Changing a minibinder against the copper chaperone PCu(A)C

The target is PCu(A)C from a Gammaproteobacteria bacterium: MEFKSRRNHFLVSIISLLFFFSCSESGRDTPIEVIDAYLKKPLEGALSTAAYMSLKNISDNKIKIKGLTCNNLLAEFHQTVIKDSGMTSMNKLNLLTVEPKSEITLVPGKAHIMLMGKSMSNKTKGINCDLIIEDIDSFPPFKRAPVFFEIRD

Starting binder: MREELISIYIEKIQELIEEVEKAEDEEEEDSLLRQILYAQHHLVELGATDEEVEKFGTDVSFLTPDPNDDELEKARAALERKILRLIEKRMRRQ

Co-folded model of the target and the binder:
């Protein structure tokens, strides 16, 4: 009776320890390093502006950027295209792909971020967003990375 | 050419603001407001400054679009057509 009771207590302790290891492994770092994130100061009265950053994939896996979520703002990835007529056009990008150990750069006149919403007219130093990352070769496959876009002129 | 495009977008925003004020239903108003949002974004991408732009000054309440909102894409296409038309009109005057 005592021997069974002590063995059961020991097994419960081992199971608890294994749960801690499992939780620790699922909390690994994001595979994307965000570099030089900023937004352009909105024109007076505007509810839309542009934001930029570089995304470095520090992993050996191909990484997909599924989106960007910001409190009370809509964020979209866009690509600027200059047509033969000289007119600019913008296409929404539903996905960004970063090859293993590679970097992509979002800059004016190319791929960039469109930020939209009422809070554009009432910001202080910048905005906080979450980058939505998919790494299908990792567990969990969906990750969030915090990004702060500081305001620049 | 950049400065000419900036001028075109400013002119179009002014016209869109007047159209918003005269809109007869919510669907028309929302379409026009979305066009203003895209025009503002174009100005930022072109590097427009506050000195180059008249105050937009519109106090618009705007529903947050769904990421795959067909209404947002339709507004983008509508604005592009209006901008092309204005470019062509200015070219004929020269």

Every structure and outcome here is a computed prediction, not a measurement.

1. The first change is H41->F in binder helix 2. The histidine lies against target A50, M90 and M114 and hydrogen-bonds to target H112 and the T49 backbone. The thing to know is that this leaves the predicted interaction about the same, so the starting binder remains the parent. Phenylalanine fills the same site, suggesting that packing can stand in for those hydrogen bonds.

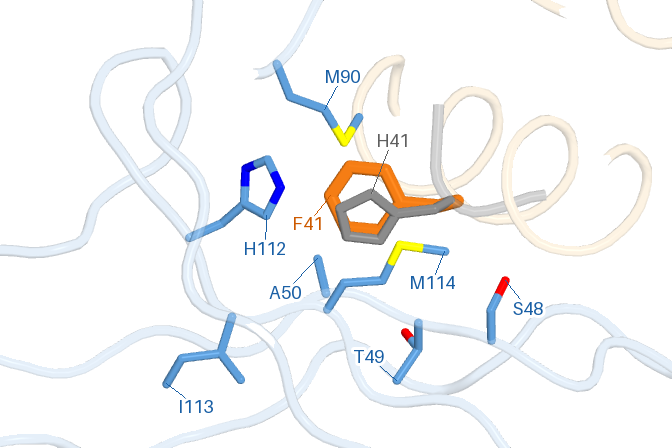
H41->F beside target A50, M90, H112 and M114, with the old side chain gray, the new one orange and the target blue. Throughout, dashed lines are the polar contacts of just the one model drawn; a bond that most other predictions lack is treated as absent in the text.

2. Next is E45->F + R76->D + E80->Q. Binder E45, on helix 2, hydrogen-bonds to target Y52, T80 and the G109 backbone, while R76 and E80 on helix 4 bond to the target's M90 backbone and S89, respectively. Adding these changes should make binding far weaker, and they are dropped. No reliable bound arrangement emerges. Lost hydrogen bonds are a plausible cause, but no single change can be blamed.

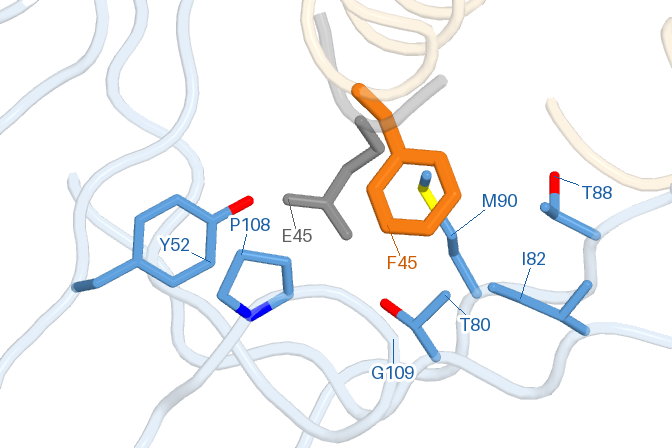
E45->F near target Y52, T80, M90 and G109.

3. E45->K + E80->H + L84->F replaces the same two glutamates, plus a helix 4 leucine that grazes target M87. What this does, basically, is cut predicted binding sharply, so the parent stays. The new contacts are uncertain, though reversing the charge at binder position 45 could upset its polar site.

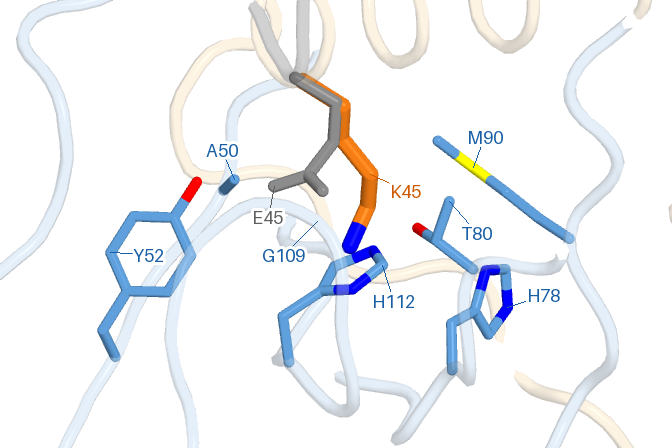
E45->K overlaid on the parent's pose, near target Y52, T80 and H112.

4. L43->M changes a helix 2 leucine that rests against the target's own L43. When you put it into the binder, predicted affinity falls steeply, and the leucine is kept. The binder has no clear placement, so contacts cannot explain why such a mild swap costs so much.

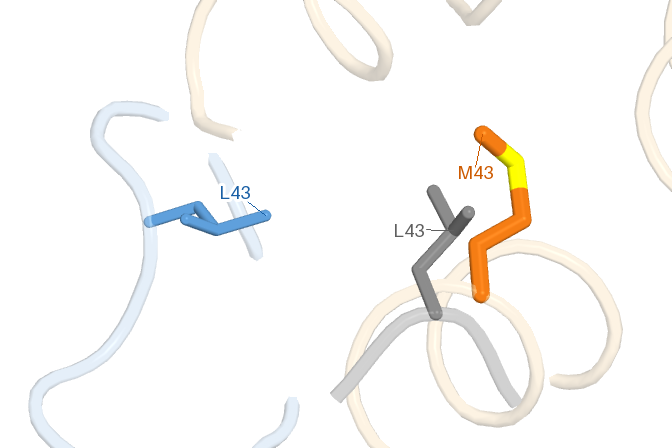
Binder L43->M opposite target L43.

5. Take L37->S + E45->Q + L72->M. Besides E45, it replaces binder L37, which sits against target L47 and S48, and binder L72, which skims target L74 and E76. Predicted verdict: a badly impaired binder, not carried forward. Its position on the target is unresolved. Both the lost hydrophobic bulk at 37 and the lost charge at 45 are candidates.

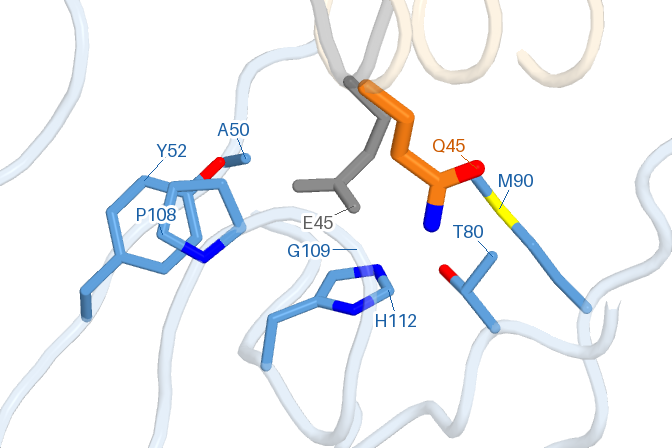
E45->Q overlaid on the parent's pose, near target Y52, T80 and G109.

6. In Q40->R + V44->S + L72->I, the first two changes are on helix 2. Binder Q40 touches target A46 and hydrogen-bonds to the L47 backbone, and binder V44 covers target K40 and L43. The set greatly weakens the modelled interaction and is discarded. There is no dependable pose, but arginine may fit the backbone site poorly, and serine gives up nonpolar surface.

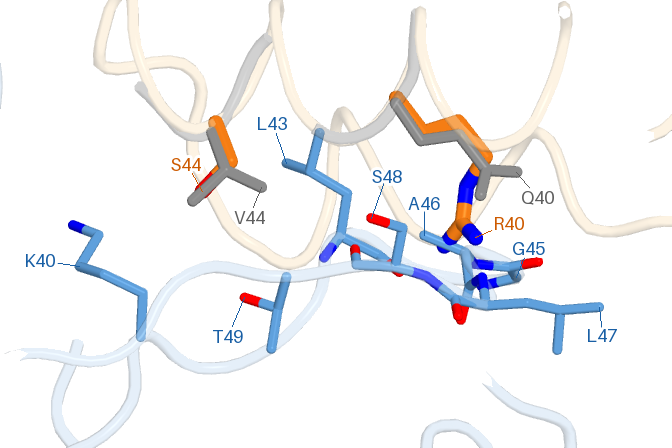
Q40->R + V44->S overlaid on the parent's pose, near target K40, L43, A46 and L47.

7. L37->I alters just the helix 2 leucine beside target L47 and S48. Adding it should make binding little different, and the parent stands. Isoleucine touches target L47 and M116 and keeps the backbone hydrogen bond to S48, so a similarly sized aliphatic side chain seems acceptable.

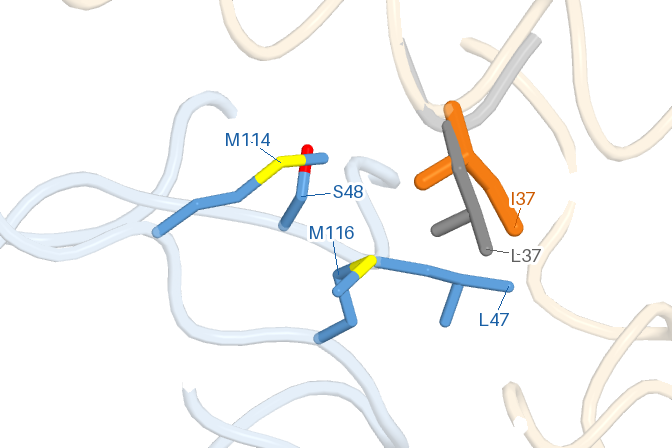
L37->I among target L47, S48, M114 and M116.

8. L37->I + E45->N + I87->K repeats that swap, shortens binder E45 and puts a charge where helix 4 meets target M87. This greatly reduces predicted binding, and none of it is kept. No trustworthy complex results. Since L37->I is tolerated alone, suspicion falls on the other two changes.

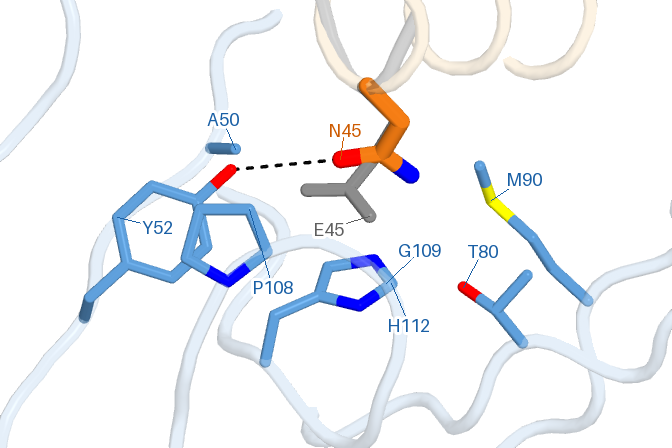
E45->N near target Y52, T80, G109 and H112.

9. Q40->R + E45->I + P65->S replaces two hydrogen-bonding residues of helix 2 and a loop proline that contacts target L74. When you put these in, predicted affinity drops a long way, so the parent is unchanged. The binding geometry is uncertain, but isoleucine cannot make glutamate's side-chain hydrogen bonds, which may contribute.

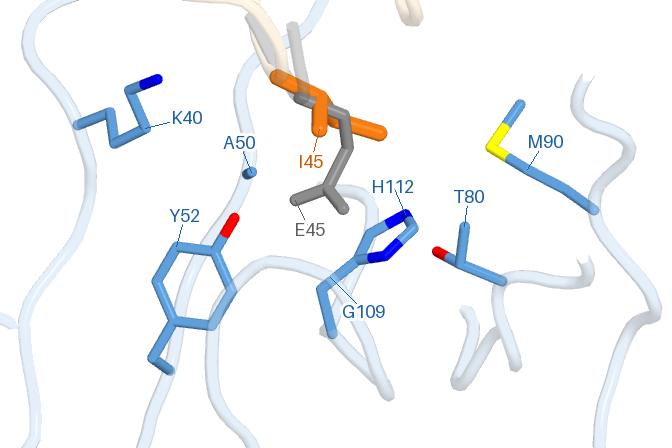
E45->I near target Y52, T80, M90 and H112.

10. Y38->E puts an acid on helix 2 where tyrosine leans on target M114. Predicted verdict: a much improved binder, and the new parent. The pose shifts, with E38 lying against target M90 and M114. Helix 1 joins in: binder I8 and Y9 reach target M87, and Y9 hydrogen-bonds to the target's T88 backbone. Binder E45 loses its bonds to target T80 and G109. Removing the bulky ring may let the binder settle differently, so the gain need not come from the charge.

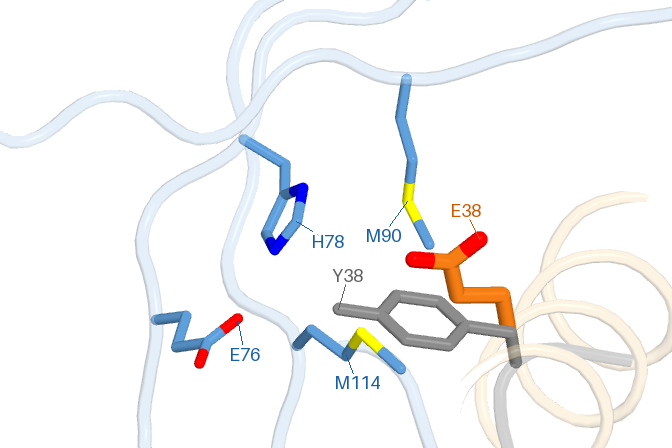
Y38->E near target E76, H78, M90 and M114.

11. On that background comes Q40->K + E45->Q + A48->M. Binder Q40 now bonds to the backbone of target L47 and S48, E45 bonds to target Y52, and binder loop residue A48 brushes target L43. The combination severely weakens the predicted interaction and is set aside. With no clear pose, disruption of those hydrogen bonds is only a guess.

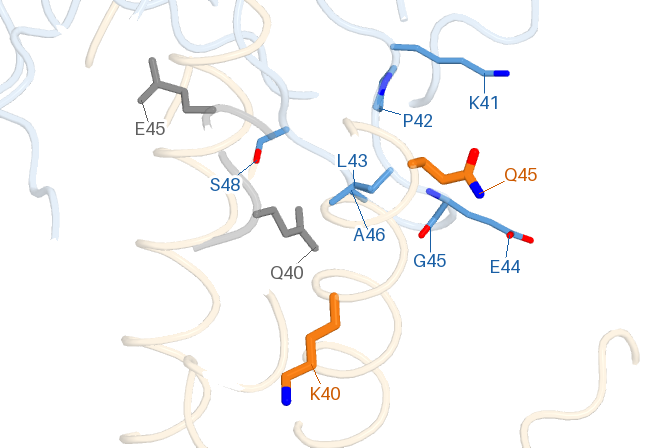
Q40->K + E45->Q overlaid on the parent's pose, with target L43, E44, A46 and S48.

12. H41->L + S61->T + R90->M spans three sites. Binder H41 occupies the target patch of A50, M90, H112 and M114, loop residue S61 has no lasting contact, and R90 on helix 4 lies against target L74. Adding these should make binding tighter, and this becomes the parent. L41 gives up the histidine's hydrogen bonds but nestles against target T49, A50, H112 and M114. Binder M90 keeps the L74 contact, T61 stays free, and binder H42 gains a bond to the target's T88 backbone. Nonpolar side chains plausibly suit both patches, though no change is tested alone.

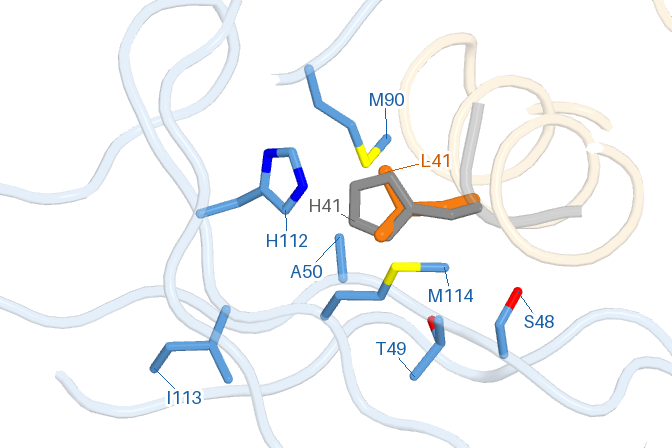
H41->L among target T49, A50, H112 and M114.

13. H42->F changes the helix 2 histidine that hydrogen-bonds to target T88 and lies along T88, S89 and M90. What it does, basically, is leave predicted binding as it was, so histidine stays. Phenylalanine covers the same stretch without the hydrogen bonds, suggesting that ring packing is enough here.

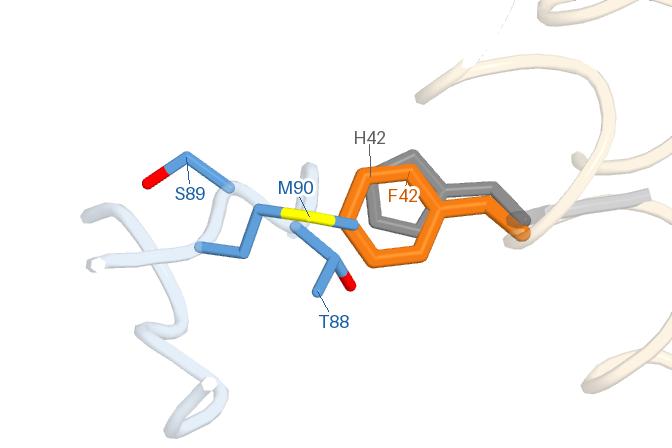
H42->F along target T88, S89 and M90.

14. L37->Y enlarges the leucine now seated against target L47, S48 and M116. When you put it in, predicted affinity falls sharply, and it is not kept. Tyrosine touches target M114 and M116 but loses L47 and the S48 backbone bond. Binder R34 also loses its salt bridge to target E76 and its hydrogen bond to target H78. The ring is probably too large to let helix 2 sit as before.

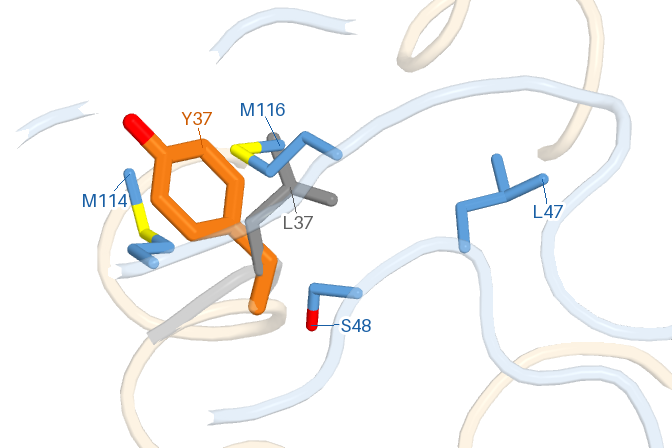
L37->Y among target L47, S48, M114 and M116.

15. L37->G + H42->Y + L84->I revisits those two helix 2 positions and adds binder L84, which now contacts target L47 and K118. Predicted verdict: a heavily impaired binder, so the parent holds. Glycine keeps only the backbone bond to target S48, tyrosine contacts only target T88, and isoleucine scarcely reaches target K118. Thinner packing across the three sites is the likely cause.

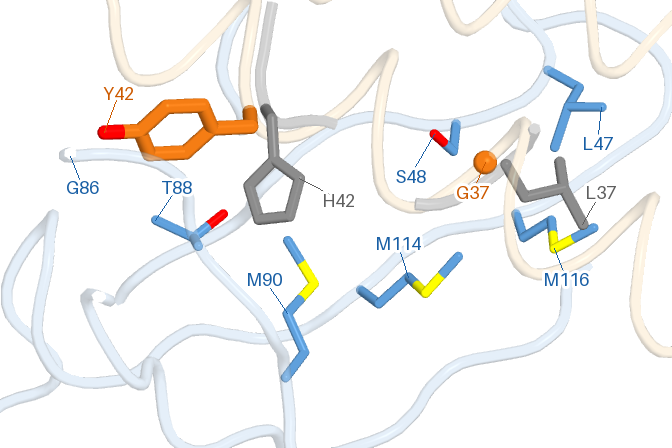
L37->G + H42->Y near target L47, S48, T88 and M90.

16. Y9->F removes the hydroxyl from a helix 1 tyrosine that rests on target M87 and hydrogen-bonds to T88. The thing to know is that it leaves the predicted interaction essentially alone, and the parent keeps tyrosine. The ring still meets target M87, so the hydrogen bonds appear dispensable.

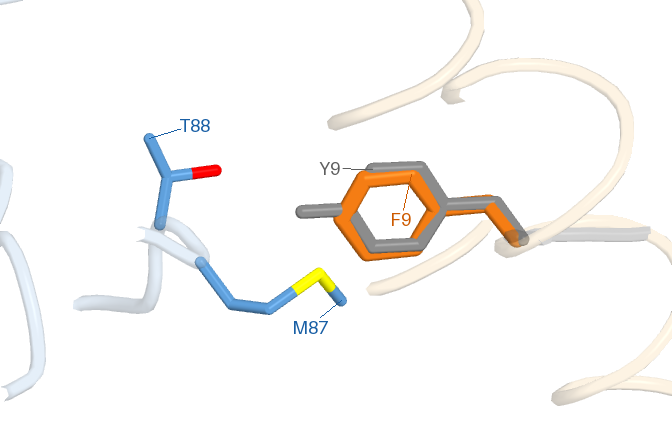
Y9->F beside target M87 and T88.

17. M91->K places a charge near the end of helix 4, where methionine touches target N72, L73 and L74. Adding it should make binding about the same, and it is not adopted. Lysine retains only target L74, which binder I87 now also reaches, perhaps offsetting the loss.

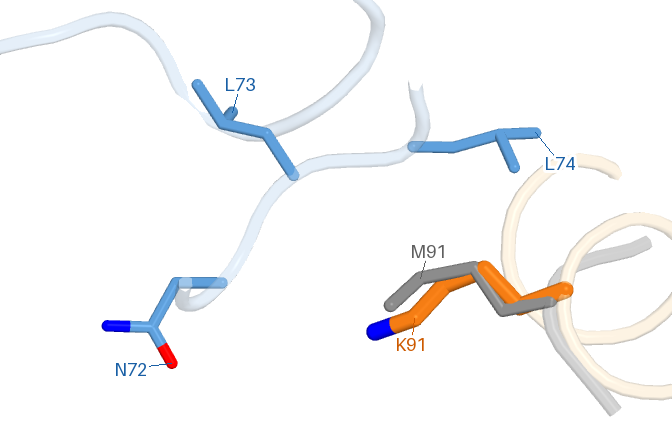
M91->K near target N72, L73 and L74.

18. T49->L changes a binder loop residue in glancing contact with target L43. Basically, predicted binding stays where it was, and so does the parent. Leucine makes equally little contact, which probably leaves its extra hydrophobic surface unused.

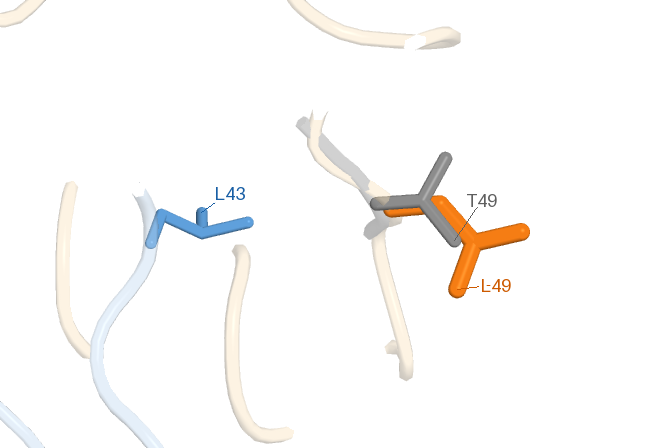
T49->L near target L43.

The best design overall is design 12, predicted to bind far better than the start. It carries Y38->E + H41->L + S61->T + R90->M: MREELISIYIEKIQELIEEVEKAEDEEEEDSLLRQILEAQLHLVELGATDEEVEKFGTDVTFLTPDPNDDELEKARAALERKILRLIEKMMRRQ

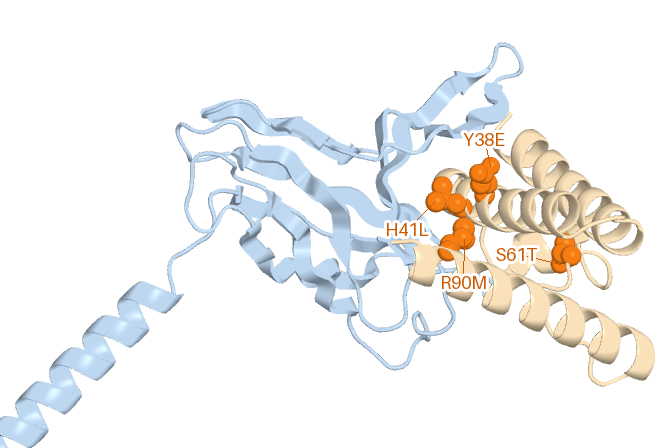
The final complex, with the target pale blue, the binder pale orange and the changed side chains as orange spheres.

So what does this target want? The predictions favor an interface centred on binder helix 2. Position 37 suits leucine or isoleucine against target L47 and M116. Glutamate in place of tyrosine at 38, beside target M90 and M114, is the only gain traced to a single change. Position 41 accepts a hydrophobic side chain against target A50, H112 and M114, and 42 takes histidine or phenylalanine along target T88 to M90. Binder L43 and V44 cover target L43, while binder R34, Q40 and E45 make polar links to target E76, the L47 backbone and Y52, respectively.

Around that helix, the favored design has an aromatic ring at binder position 9 on target M87, and nonpolar helix 4 residues on target L47, L74 and M116. Binder positions 49 and 91 tolerate the swaps tried. The predictions argue against tyrosine at 37 and methionine at 43. They also disfavor shrinking 37 to serine or glycine and replacing Q40 or E45, though less conclusively, since those changes always come with others.